Side-chain replacements in a minibinder against HupF

The binder covers a largely nonpolar surface of the hydrogenase assembly protein HupF, formed by its N-terminal segment, neighbouring strands and loops, and a helical stretch. All structures and outcomes here come from computation, and none is measured.

Target sequence: MCLAIPARVIELTPPEMAVVDIGGVRRPVNISMVDAELGDYLIVHVGFAISKIDPQSARESYESFLEVAEAMGDAELKATIEQAMAGMEG

Starting binder, 92 residues: MRIFRSPSGAEAFRRFQRRNIFDILEDVNKAFRRLKKKGSDDKREAYEEFWSSLRDDFKTVFPDLDSPTIDDLFYNADDFDAFERLLRRLRQ

A model of the two together, with the target as the first chain:
Amino acid sequence: MCLAIPARVIELTPPEMAVVDIGGVRRPVNISMVDAELGDYLIVHVGFAISKIDPQSARESYESFLEVAEAMGDAELKATIEQAMAGMEG
Amino acid sequence: MRIFRSPSGAEAFRRFQRRNIFDILEDVNKAFRRLKKKGSDDKREAYEEFWSSLRDDFKTVFPDLDSPTIDDLFYNADDFDAFERLLRRLRQ
């Protein structure tokens, strides 16, 4: 899958790992390519964080993914993205 | 037979994938430039699984692109300028 959905760092697990969250879906991620901190938004591909983005950019990305999820008719992806966006406000 | 319906969600998804993969490749290029500046030895080999998966995703998005050219780039991507040149060709 070539989509890199923004994920929020919820735990740092040294030496070069973190746990990220996307709408309740939690994954271990290698952060050796970026300087990640708790609460950062990361672009993740194949288990590696390749970029750090600011929260406004993450929101814009989520909005784009919502449009795609609706076009695909993928209700589970849509719900996941909506939960991720709701978490940004809290 | 005449199909007058507009593109499906699958077609919209494929178009989005093509745009998204360029953003991914640009970010990867920047990430590895940062790793090189840190003097990180063996970083290419430590990321072999990542590069293999990225190459396969790239071939899926661009099925018409010559596989030997893609394979050479992703195996020899020590030269990040060559990587950027490929990206520019694909955007044309």

Each variant is built on and compared with the baseline, the best design so far. Residues belong to the binder unless marked as the target's.

1. F13L+F50I ranks far worse and has no reliable predicted pose. In the baseline, F13 of helix 1 lies against target M1, L3, V68 and M72, and F50 of helix 2 against target M33, H45, V46, F48 and I50. Shrinking both rings together may remove too much nonpolar contact.

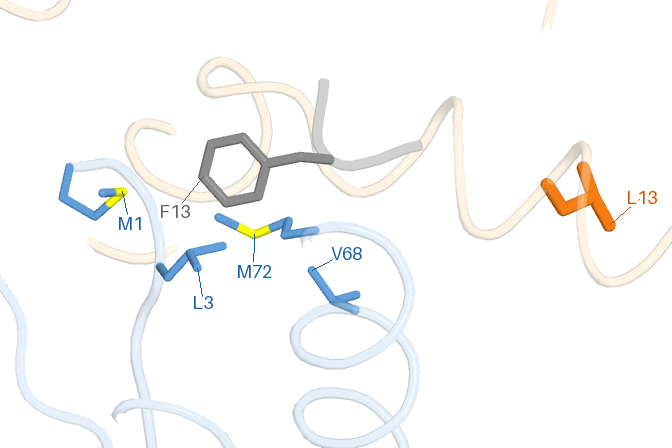
F13L overlaid on the earlier pose near target M1, L3, V68 and M72, with the old side chain gray, the new one orange and target residues blue. Only one of the repeated predictions is pictured each time, with dashes for its possible hydrogen bonds; the description keeps to bonds found in a majority of the models.

2. R2F+F16L is a better predicted binder and becomes the baseline. In helix 1, F16 contacts target L3, S64, F65 and V68, whereas L16 keeps F65 and V68. Loop position 2 makes no lasting target contact either way. Leucine may fit this patch more easily, but neither replacement is tested alone.

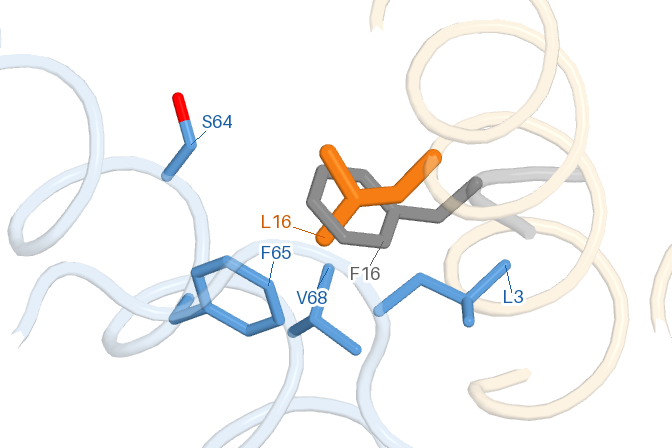
F16L with target L3, S64, F65 and V68.

3. With F13L+L35G, predicted affinity falls sharply, and the model cannot place the binder with confidence. Baseline F13 rests on target V68 and M72, and L35 on target M33. Glycine removes the latter side chain and could also loosen helix 1.

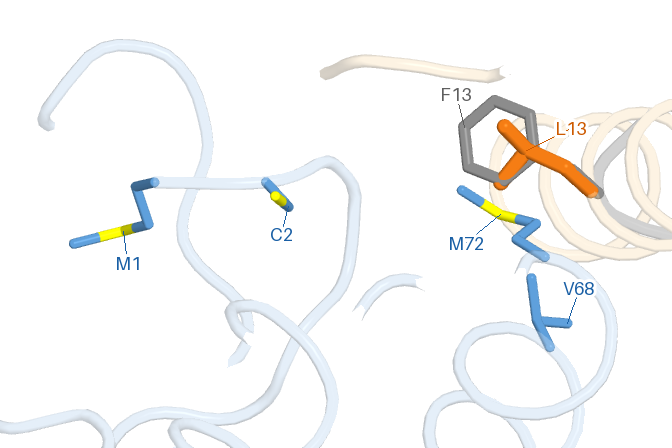
F13L with target M1, C2, V68 and M72.

4. Y47M+F50I ranks better and is carried forward. In helix 2, M47 gives up the tyrosine's hydrogen bond to target S32 and its packing against target M33 and F48. I50 retains target M33, V46 and F48 but leaves target I50. Elsewhere, N20 reaches target L3, A46 meets target F48, and S53 hydrogen-bonds to target H45. The smaller side chains may let the binder settle differently, and the loss in variant 1 evidently depends on context.

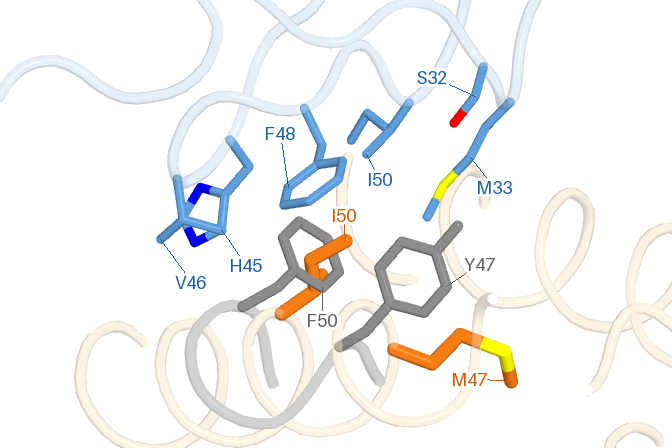
F50I and Y47M with target S32, M33, H45, V46, F48 and I50.

5. F2W+K43H leaves predicted affinity about the same and is not kept. Position 2 still has no stable target contact. Loop residue 43 trades a salt bridge with target E16 for a hydrogen bond and packing with target S32, perhaps an even exchange.

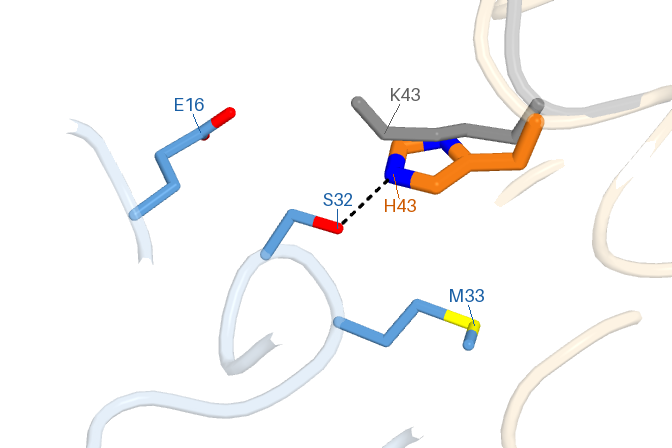
K43H with target E16, S32 and M33.

6. F4V+G9A+R34F is a much poorer predicted binder, with no dependable pose. In the baseline, loop residue F4 has no regular target contact, G9 grazes target A71 and M72, and R34 grazes target M33. These faint contacts do not explain the loss.

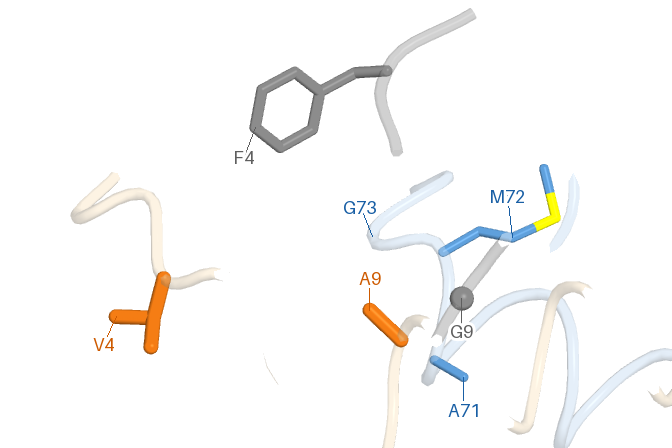
G9A and F4V overlaid on the earlier pose near target A71, M72 and G73.

7. S6L+L54H+V61I ranks far worse, and its placement is uncertain. Baseline S6 makes no lasting target contact, V61 only brushes target L3, and L54 in helix 2 leans on target H45. A polar ring in place of that leucine could disturb packing, although the other replacements may contribute.

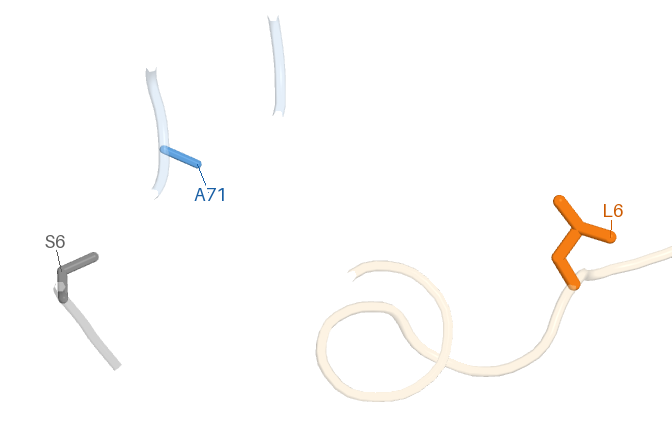
S6L overlaid on the earlier pose near target A71.

8. Predicted affinity falls steeply with M1S+Q17M+I24L. In helix 1, methionine cannot make the hydrogen bonds of Q17 to the backbone of target M1 and L3, and lies against target L3 and F65 instead. L24 keeps target L3 but loses target A4 and I50, while N20 loses its hold on target L3 and A4. S1 only skims target M1. A weaker grip on the target's N-terminal segment is a plausible cause.

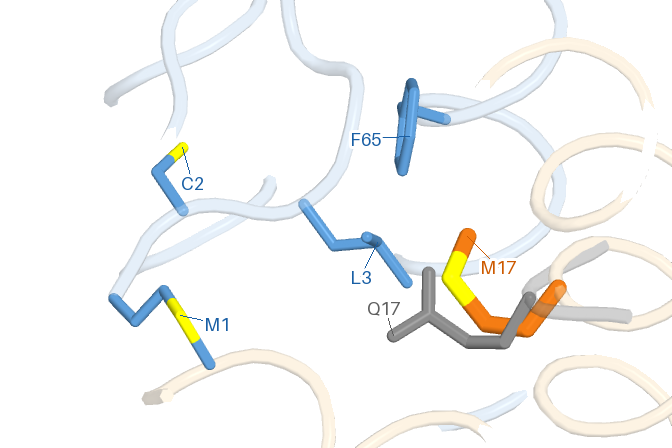
Q17M with target M1, C2, L3 and F65.

9. F2Y+K43R+S53D ranks far worse and yields no trustworthy pose. Position 2 has no stable target contact in the baseline, and arginine preserves the charge with which K43 pairs with target E16. Suspicion falls on S53D, which puts a charge where serine hydrogen-bonds to target H45, but it is not isolated.

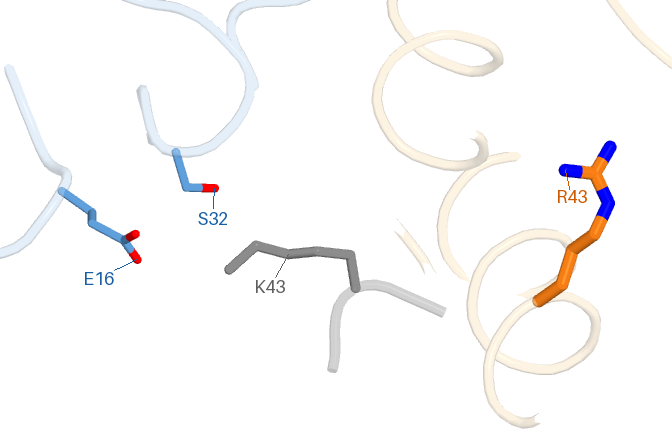
K43R overlaid on the earlier pose near target E16 and S32.

10. M1S+F13L+I24Q is a better predicted binder and becomes the baseline. S1 has no lasting target contact, and L13 keeps the phenylalanine's contacts with target V68 and M72. Q24 leaves target L3, retains target A4 and I50, and adds a hydrogen bond to target H45. The backbone hydrogen bond of N20 shifts from target L3 to A4. Q17 loses its backbone hydrogen bonds, so those alone are unlikely to explain variant 8. The new polar pairings may help, and leucine at 13 is acceptable here despite variants 1 and 3.

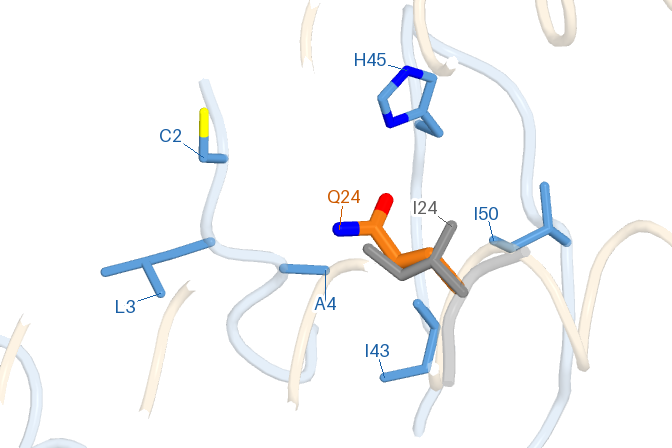
I24Q with target C2, L3, A4, I43, H45 and I50.

11. L13A+L35V ranks far worse. A13 keeps target M72 but no longer reaches target V68, while V35 still meets target M33. Q24 loses target I50, and D27 loses a hydrogen bond to target S51. Alanine is probably too short for its patch, and valine may also suit helix 1 less well than leucine.

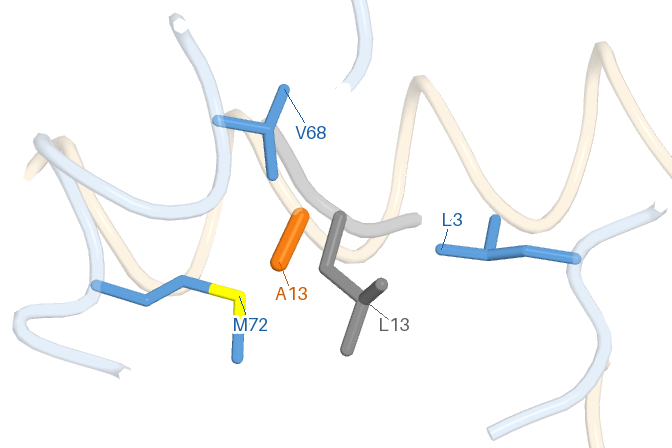
L13A with target L3, V68 and M72.

12. E49V+T60A ranks about level with the baseline and is not kept. In helix 2, position 49 only skirts target V46 before and after, and its faint contact with target F48 disappears. A60 retains just a trace of the threonine's contact with target C2, which Q17 also leaves. These contacts appear to matter little.

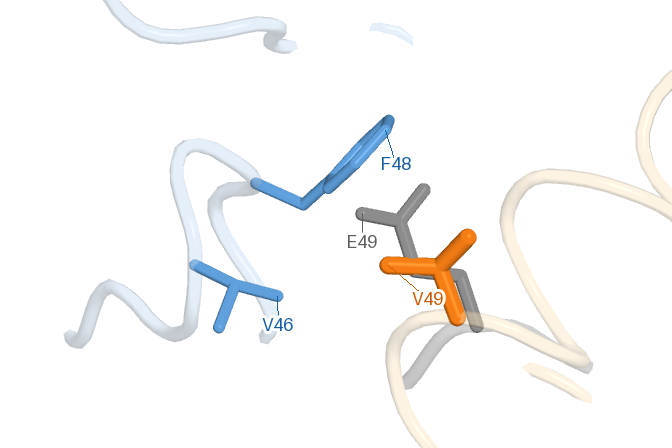
E49V with target V46 and F48.

13. I3F+D57N is a poorer predicted binder. Loop position 3 makes no stable target contact with either side chain. D57 in helix 2 sits against target C2, whereas N57 only brushes target C2 and H45. The negative charge may be useful near the target's amino terminus, although no salt bridge is seen.

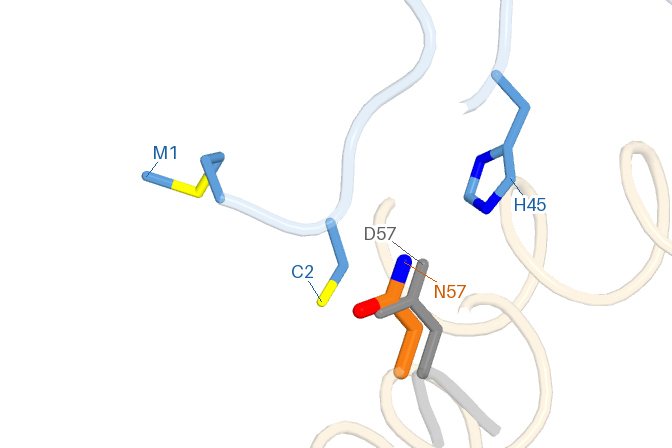
D57N with target M1, C2 and H45.

14. With L16F+N20Q, predicted affinity falls sharply. F16 meets the same target residues that L16 now does: L3, S64, F65 and V68. The longer Q20 loses the asparagine's packing on target L3 and A4 and its hydrogen bond to the A4 backbone. L13 also leaves target V68. Asparagine's shorter reach seems to suit this site, though the restored ring may share responsibility.

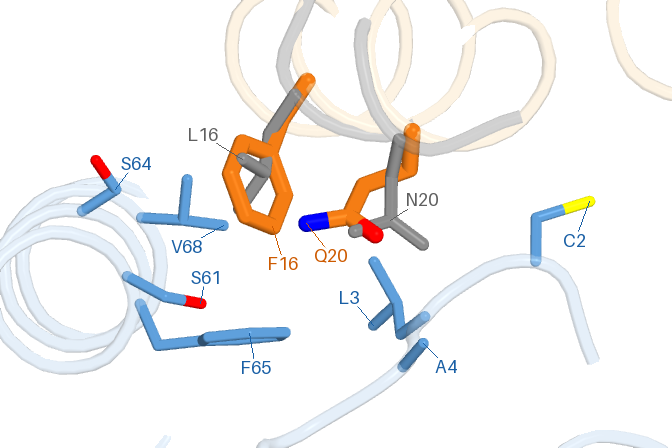
L16F and N20Q with target C2, L3, A4, S61, S64, F65 and V68.

15. G9L+A12W+E49H ranks far worse. All three enlarge marginal contacts: L9 presses on target A71, W12 on target E67 and V68, and H49 on target V46. Meanwhile L13 loses target M72 and L16 loses target S64, suggesting that the added bulk displaces helix 1.

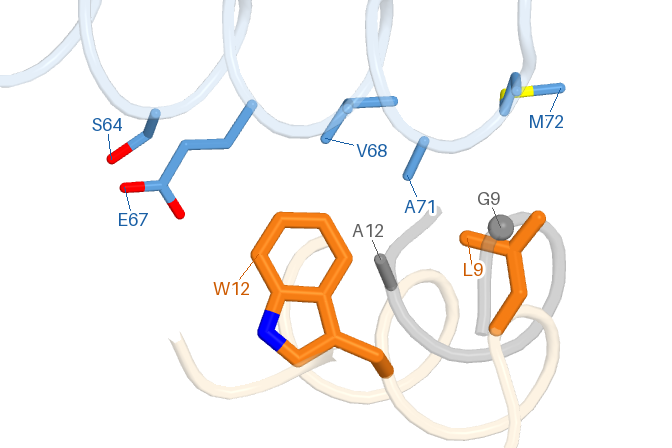
A12W and G9L with target S64, E67, V68, A71 and M72.

16. I3F+F22L+D64E leaves predicted affinity essentially unchanged and is not kept. None of these positions contacts the target consistently, before or after, although binder I50 gains contact with target I50. The tolerance of I3F here points to D57N as the likelier liability in variant 13.

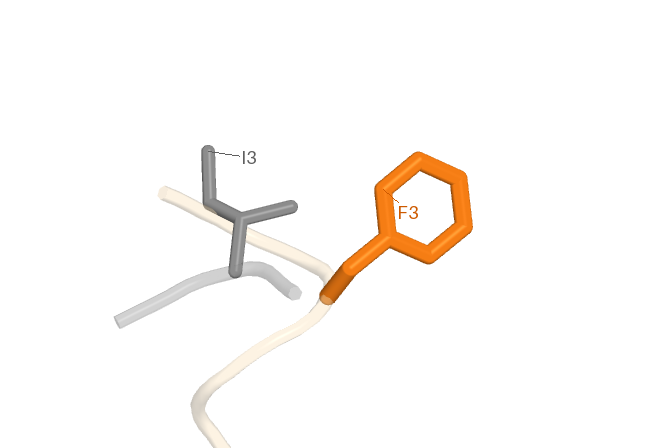
I3F, with no target residue close enough to be drawn.

The best design overall is variant 10, which carries M1S+R2F+F13L+F16L+I24Q+Y47M+F50I. It ranks far better than the start, and its interface is predicted with confidence.

Final binder: SFIFRSPSGAEALRRLQRRNIFDQLEDVNKAFRRLKKKGSDDKREAMEEIWSSLRDDFKTVFPDLDSPTIDDLFYNADDFDAFERLLRRLRQ

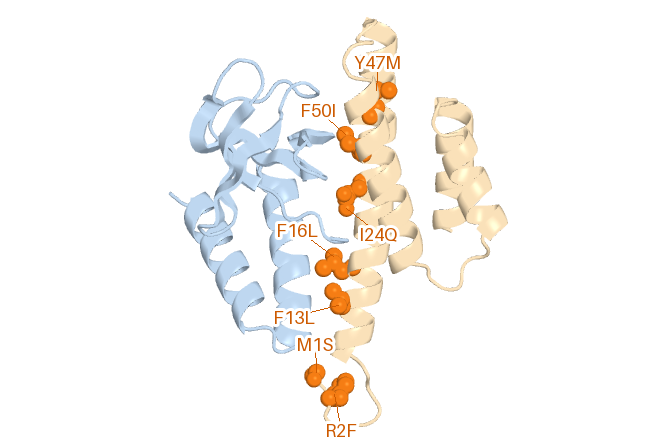
The final complex, with the target pale blue, the binder pale orange and side chains that differ from the start as orange spheres.

The predictions favor medium-sized nonpolar side chains on this target's hydrophobic patches: L13 on target V68 and M72, L16 on target L3, F65 and V68, and I50 on target M33 and F48. F32 and L35 also cover target M33, and V28 covers target I50. Between the patches, they favor polar groups of suitable length: N20 at the backbone of target A4, Q24 and S53 at target H45, and D27 at target S51. Q17 and D57 lie against target C2 and L54 against target H45, while K43 pairs with target E16.

The predictions disfavor variants that add bulk at 9 and 12, shorten 13 to alanine, shrink 35, lengthen 20, put methionine at 17, histidine at 54 or aspartate at 53, or neutralize 57. Because replacements come in groups, each of these individual preferences remains an inference.